# Editing a nanobody against a Sulfurovum plasmid stabilization protein

A small protein rich in charged residues poses an awkward chemical problem. Water already suits its polar groups, so a binder must replace each hydrogen bond it displaces while finding enough nonpolar surface to bury. Here the target was a plasmid stabilization protein from Sulfurovum, possibly just one domain of it, and the binder was a nanobody.

Target sequence: MTIDKSSRYERDIKKLIKSHTLSREAIEATEQLFIKDPLSPSLRYHQIKCKKDKNRYSITVPNTQYRILITVIGSEAYFNTILNHKSYDRINKDC

Starting nanobody: QVQLQESGGGLVQPGGSLRLSCAASGTDNDPRAKGWYRQAPGKERELVASIFSDGYTRYAESVEGRFTISRDNVKNTLYLQMNSLKPEDTAMYYCRDGQYSSWGQGTQVTVSS

This is the structural model for those sequences.
Amino acid sequence: MTIDKSSRYERDIKKLIKSHTLSREAIEATEQLFIKDPLSPSLRYHQIKCKKDKNRYSITVPNTQYRILITVIGSEAYFNTILNHKSYDRINKDC
Amino acid sequence: QVQLQESGGGLVQPGGSLRLSCAASGTDNDPRAKGWYRQAPGKERELVASIFSDGYTRYAESVEGRFTISRDNVKNTLYLQMNSLKPEDTAMYYCRDGQYSSWGQGTQVTVSS
Repeated sequence: MTIDKSSRYERDIKKLIKSHTLSREAIEATEQLFIKDPLSPSLRYHQIKCKKDKNRYSITVPNTQYRILITVIGSEAYFNTILNHKSYDRINKDC
Repeated sequence: QVQLQESGGGLVQPGGSLRLSCAASGTDNDPRAKGWYRQAPGKERELVASIFSDGYTRYAESVEGRFTISRDNVKNTLYLQMNSLKPEDTAMYYCRDGQYSSWGQGTQVTVSS
């Protein structure tokens, strides 16, 4: 499984690091864990049920409220955005 | 009490088939992905197949077209059908259920001529 990162994800990461909300180390550790052991319990890797999107998946930055929305196609995972719990619930509502 | 129990491994010739089973106790209400890993001697453990709550499946390139992951939600059992086995598939096979933190003992698959 390879990881690609969207421009939105990269901007979200920069904002979270600048605000001291997440460390770069925590984010990189999450990304590496997904490559090595994507089914690790701490990632909570699962599909988000959407009527029109069968490729929407989610992982958790361990021990935080932050979630990463992922599109998985073939052997590639696209990290689309990182969101707090409220924004995550809003974007996945009625999708 | 919750645990994972792998079974179905064995010694098989190249080109042969095996079906691995992973029984889990308790009810499966968790949306986390499930899957199979394998580890050959001296190598890192690798994910070979995964299945999601909606039934979508994913496979490592090395096994795609030969292995099929499936589950029986009533029996709370995960399966791996392995066809066209190669010597390179020789490994200890472990099931993974994202709601449990520990690894089972695994089941050995040996493919030798």

All structures and changes in binding were predicted rather than measured. A script chose the edits, and each variant was built on and compared with the baseline, the best design up to that point. Numbering runs sequentially along each chain rather than following an antibody scheme, and residues belong to the nanobody unless assigned to the target. The starting design had no reliable binding pose.

## G35Q + F52Y + G98L

G35Q + F52Y + G98L was probably a worse binder, by prediction. It put side chains on glycines in CDR1 and CDR3 and added a hydroxyl to a CDR2 ring. With no trustworthy pose before or after, contacts could not explain the decline.

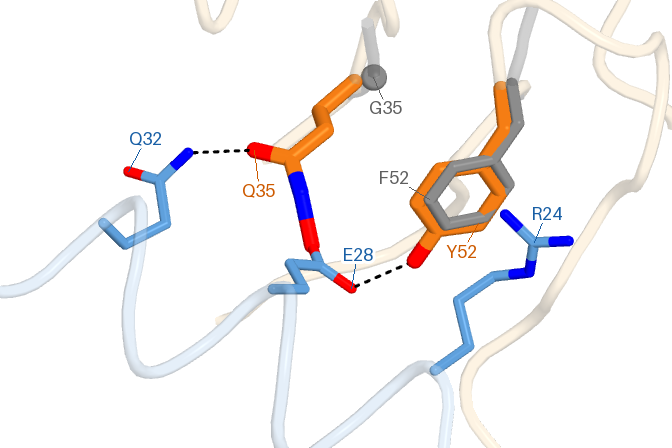
F52Y and G35Q near target R24, E28 and Q32, with the old binder laid onto the new pose (old side chains gray, new ones orange, target residues blue). Only one of the repeated predictions is pictured each time, with dashes for its possible hydrogen bonds; a bond that most other predictions lack is treated as absent in the text.

## R32N + Y56A + R58M + G98A

The predicted grip of R32N + Y56A + R58M + G98A loosened. Two positive charges and an aromatic ring were removed and CDR3 gained a methyl group, but the binder's placement stayed uncertain.

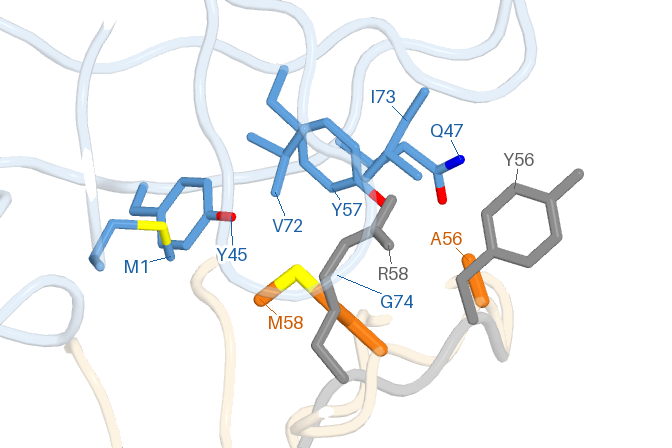
R58M and Y56A near target Y45, Q47, Y57 and V72.

## D54E + Y56H + Y100W

D54E + Y56H + Y100W lowered the computed affinity. A longer acid in CDR2 and ring swaps in CDR2 and CDR3 again left no dependable interface to interpret.

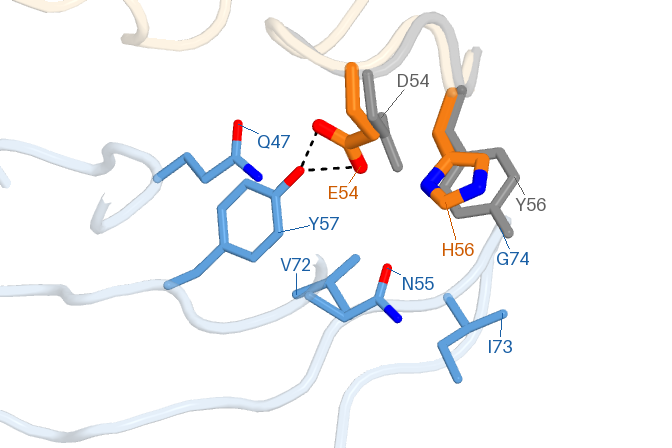
Y56H and D54E near target Q47, N55 and Y57, with the old binder laid onto the new pose.

## A33Y + G35W + S53H

According to the model, A33Y + G35W + S53H likely diminished binding. Three small residues in CDR1 and CDR2 became rings, which offer more surface but need more room. The pose remained unresolved, so the cause was unclear.

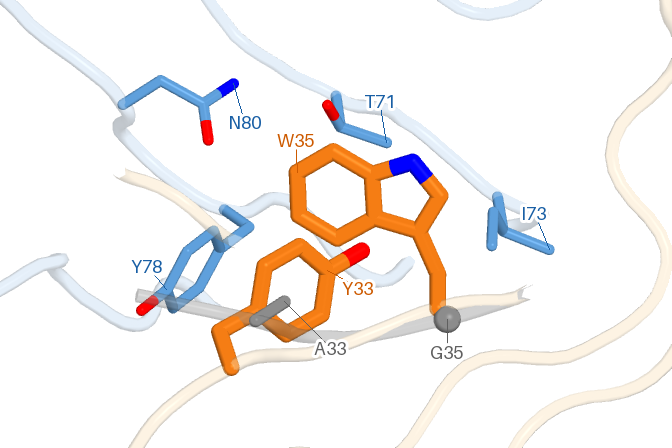
A33Y and G35W near target T71, I73 and Y78, with the old binder laid onto the new pose.

## R32N + D54N + Y56S + R58D

When R32N + D54N + Y56S + R58D was introduced, predicted binding improved, and a credible pose appeared. In CDR2, N54 and S56 both hydrogen-bonded to target Q47, and D58 rested against target G74. In CDR1, N32 lay against target R44.

Shedding arginines may have suited a basic target, but the earlier variant lacking both had fared worse, so that was not sufficient. No single edit could take the credit, and all four entered the baseline.

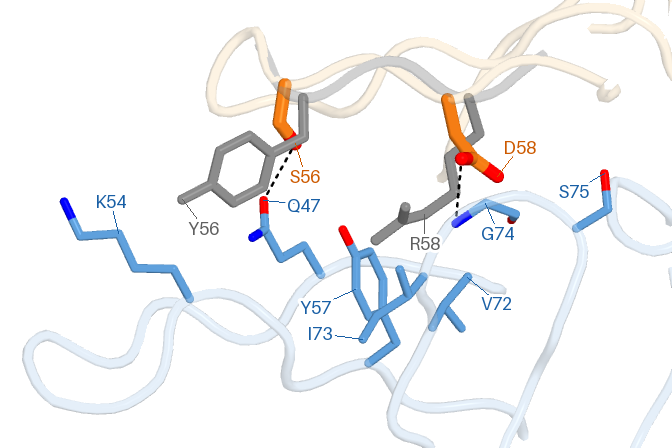
R58D and Y56S near target Q47, Y57, G74 and S75.

## F52W

F52W was probably a much better binder, as modelled. In CDR2, F52 had packed against target Y45, Q47 and Y57. The pose shifted, and W52 kept target Y57 while reaching target M1, F34, P38 and V72. The larger indole ring plausibly covered this hydrophobic patch more fully.

S53 gained hydrogen bonds to target Q47 and Y57, and the A33 backbone switched its bond from the backbone of target Y45 to the side chain. N32 left target R44, and Y37 lost its bond to the target L39 backbone. F52W was carried forward.

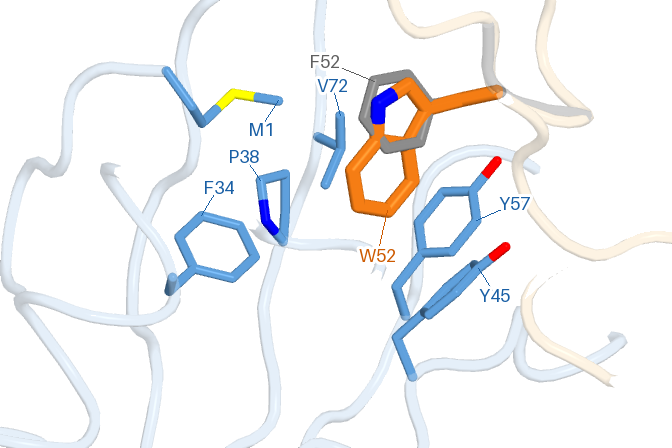
F52W among target M1, F34, P38, Y57 and V72, with the old binder laid onto the new pose.

## A33S + K34F + S53T + D58F

The modelled grip of A33S + K34F + S53T + D58F loosened sharply. S33 lost alanine's packing and backbone hydrogen bond with target Y45, and the G98 backbone lost its bond to the same tyrosine. T53 held target Q47 but released target Y57.

F58 added packing on target V72 but gave up aspartate's bond to the target M1 backbone, while position 34 still only grazed target L39. The extra nonpolar contact apparently could not repay these losses.

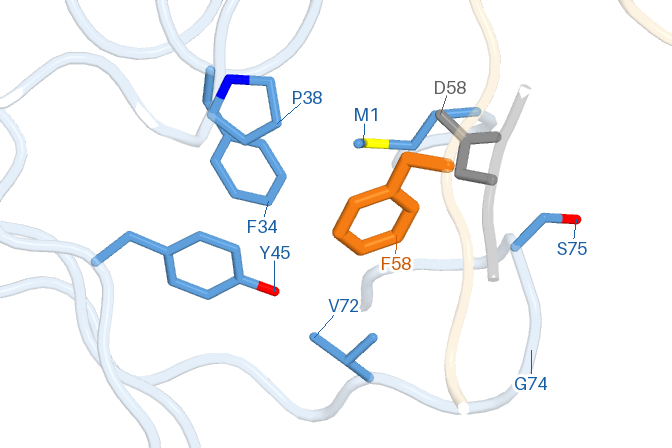
D58F near target M1, V72, G74 and S75.

## P31E + A33L + G98A

P31E + A33L + G98A raised the predicted affinity substantially. In CDR1, P31 had only brushed target K49, whereas E31 formed a salt bridge with it and a backbone hydrogen bond to target Y45. L33 extended alanine's packing from target Y45 to target P38 and L39. In CDR3, A98 packed against target L39 and Y45.

Positions 33 and 98 gave up their backbone bonds to target Y45, and S53 lost its backbone bond to target Y57, but R96 and Q99 gained bonds to the target backbone at L39 and Y45, respectively. Fuller nonpolar coverage and a matched charge probably worked together. This variant became the baseline.

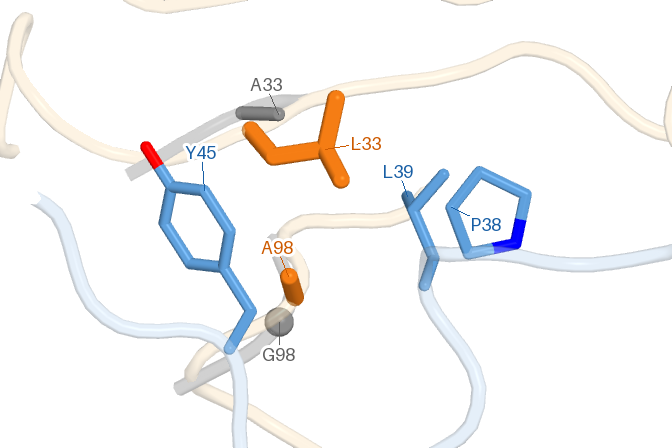
A33L and G98A beside target P38, L39 and Y45.

## L33Y

The model indicated that L33Y likely diminished binding severely. Leucine had nestled against target P38, L39 and Y45, and with tyrosine no reliable pose remained. A long, rigid ring with a polar tip probably fitted that space poorly.

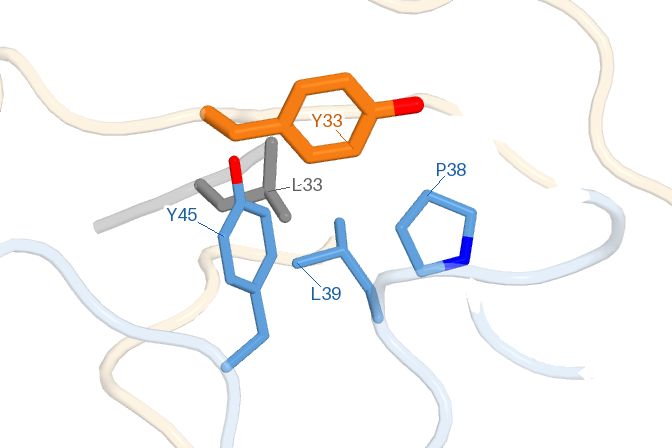
L33Y beside target P38, L39 and Y45.

## S50A

With S50A in the baseline, computed binding declined steeply. This CDR2 serine had only skimmed target L39, and alanine made no consistent contact. So small a change in contacts did not explain the result. The hydroxyl may have supported the nanobody's own structure.

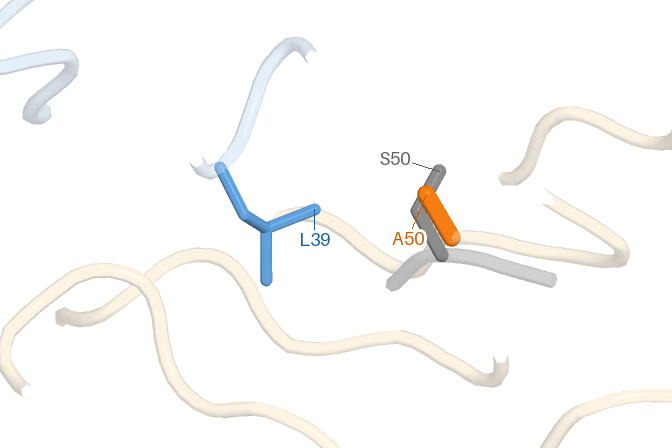
S50A near target L39.

## N32Y + T57V + D58G

N32Y + T57V + D58G was predicted to be a much worse binder, and its pose became uncertain. N32 had lightly touched target Y45, and T57 target G74 and S75. D58 had done more, bonding to the target M1 backbone and packing against target M1 and S75. Removing that side chain was a plausible cause, though not an isolated one.

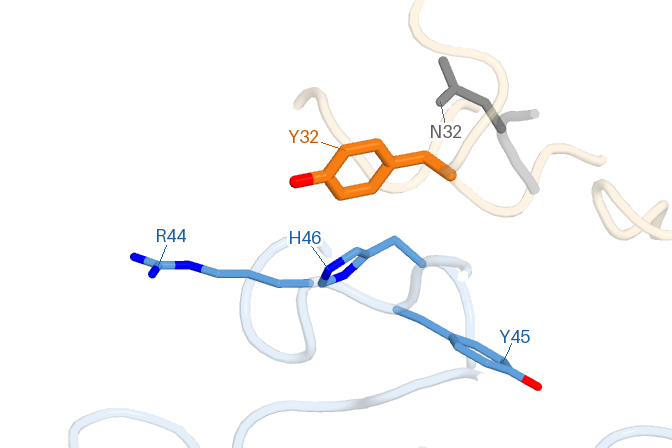
N32Y near target R44, Y45 and H46.

## S53G + S56Y + D97Y

The expected grip of S53G + S56Y + D97Y loosened. G53 lost serine's hydrogen bonds to target Q47 and Y57. Y56 packed more widely than serine, against target M1, G74 and S75, and bonded to the target backbone at M1 instead of G74, which N54 picked up. Position 97 stayed marginal.

Farther off, E31 lost its links to target K49 and Y45, and W52 came away from target Y57. The new contacts seemed to come at the expense of established ones.

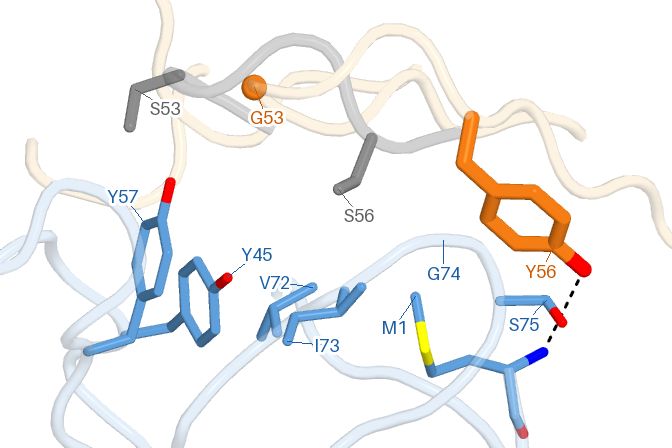
S56Y and S53G near target M1, Y57, G74 and S75.

## L33I + N54S + S56D + D58E

L33I + N54S + S56D + D58E cut the computed affinity heavily and left no dependable pose. N54 had hydrogen-bonded to target N55, Y57 and the V72 backbone, a span probably too wide for serine. S56 had bonded to the target G74 backbone, where an acid might fit badly. Altered branching at 33 or a longer acid at 58 could also have contributed.

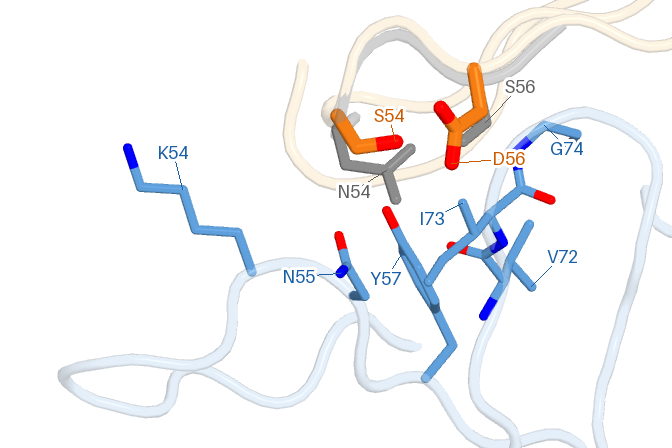
N54S and S56D near target N55, Y57, V72 and G74, with the variant laid onto the earlier design's pose.

## K34T + S53N + Q99R + S101P

Going by the model, K34T + S53N + Q99R + S101P likely weakened binding greatly, and the binder could no longer be placed reliably. K34 and S101 had been peripheral, but S53 had bonded to target Q47 and Y57, and Q99 to the target Y45 backbone. Larger replacements may have disturbed those bonds, or proline may have reshaped CDR3.

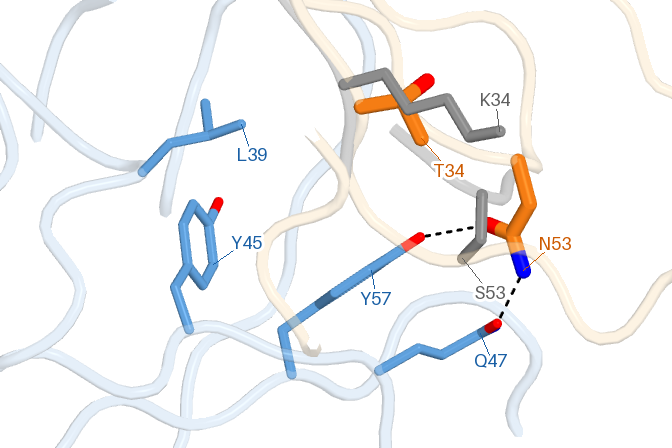
S53N and K34T near target L39, Y45, Q47 and Y57.

## L33E + S56D + D97F + S101Y

Once L33E + S56D + D97F + S101Y was introduced, predicted binding fell sharply, with no convincing pose. Glutamate put a charge where leucine had met target P38, L39 and Y45, and burying it would probably be costly. S56D again replaced a hydrogen-bonding hydroxyl, while the new CDR3 rings occupied positions that had scarcely met the target.

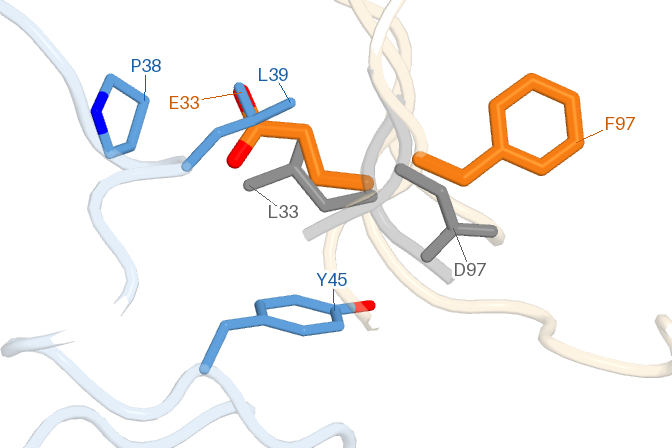
L33E and D97F near target P38, L39 and Y45, with the variant laid onto the earlier design's pose.

## E31Q + N54S + R96L

E31Q + N54S + R96L was probably a far worse binder in the model, and its pose was unresolved. Neutral glutamine could not keep the salt bridge to target K49, serine shortened the well-connected N54, and leucine lacked the side-chain donors arginine had offered the target L39 backbone. Their separate costs were unknown.

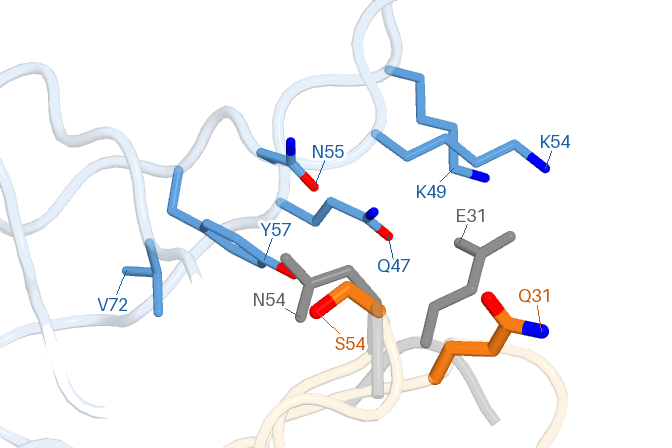
N54S and E31Q near target K49, N55, Y57 and V72, with the variant laid onto the earlier design's pose.

## K34L + S53T + N54T + S56T

The predicted grip of K34L + S53T + N54T + S56T loosened dramatically, leaving no reliable pose. K34 had made little contact, but the three CDR2 residues had bonded to target Q47, N55, Y57, V72 and G74. Threonine is also polar, yet its branch next to the backbone may have crowded the loop.

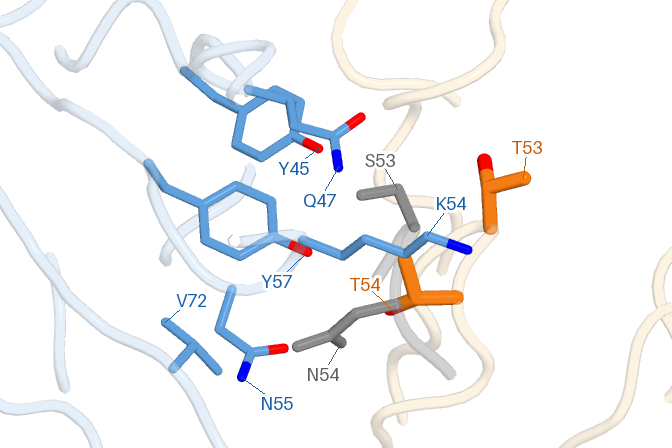
N54T and S53T near target Q47, N55 and Y57, with the variant laid onto the earlier design's pose.

## S53H

S53H lowered the modelled affinity by a wide margin. Histidine kept a hydrogen bond to target Y57, traded target Q47 for N55, and added packing on target Y57 and V72. N54 also gained a bond to the target G74 backbone.

However, E31 lost its bonds to target K49 and Y45, and framework L47 left target L39. The ring may have nudged the binder out of alignment, so that local gains cost contacts elsewhere.

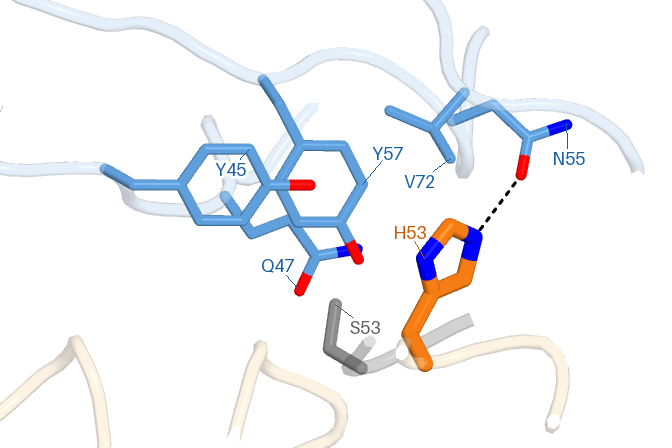
S53H near target Q47, N55, Y57 and V72.

## G35D + S53V + S56A

In the model, G35D + S53V + S56A likely diminished binding drastically, with no trustworthy pose. It removed the hydroxyls that had bonded to target Q47, Y57 and the G74 backbone, and placed an acid near hydrophobic target L39. Either change could have been responsible.

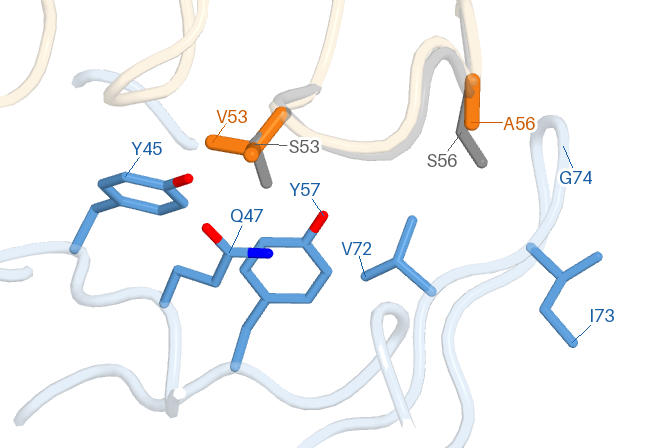
S53V and S56A near target Q47, Y57 and G74, with the variant laid onto the earlier design's pose.

## The final design

The best design overall carried P31E + R32N + A33L + F52W + D54N + Y56S + R58D + G98A. It was predicted to bind far better than the start, through a confidently modelled interface.

Final nanobody: QVQLQESGGGLVQPGGSLRLSCAASGTDNDENLKGWYRQAPGKERELVASIWSNGSTDYAESVEGRFTISRDNVKNTLYLQMNSLKPEDTAMYYCRDAQYSSWGQGTQVTVSS

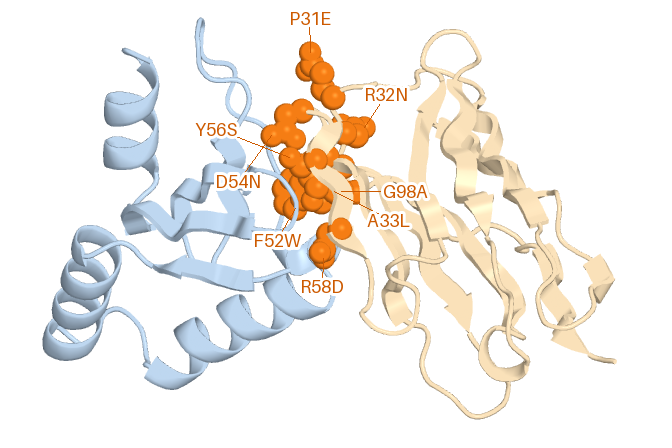
The whole final complex, with the target pale blue, the binder pale orange and side chains that differ from the start as orange spheres.

## What this target wants

The predictions favored a nonpolar center: tryptophan at 52 against target M1, F34, P38, Y45, Y57 and V72, with leucine at 33 and alanine at 98 around target L39 and Y45. Framework Y37 and L47 also covered target L39.

Around that center, they favored compact hydrogen-bonding residues in CDR2: serine at 53 for target Q47 and Y57, asparagine at 54 for target N55, Y57 and V72, and serine at 56 and aspartate at 58 for the target backbone. Glutamate at 31 paired with target K49, while R96 and Q99 bonded to the target backbone from CDR3.

Single edits gave the firmest evidence, favoring tryptophan over phenylalanine at 52 and arguing against tyrosine at 33, alanine at 50 and histidine at 53. Grouped edits suggested, less surely, avoiding charge at 33 and substitutions that remove or crowd the CDR2 hydrogen bonds.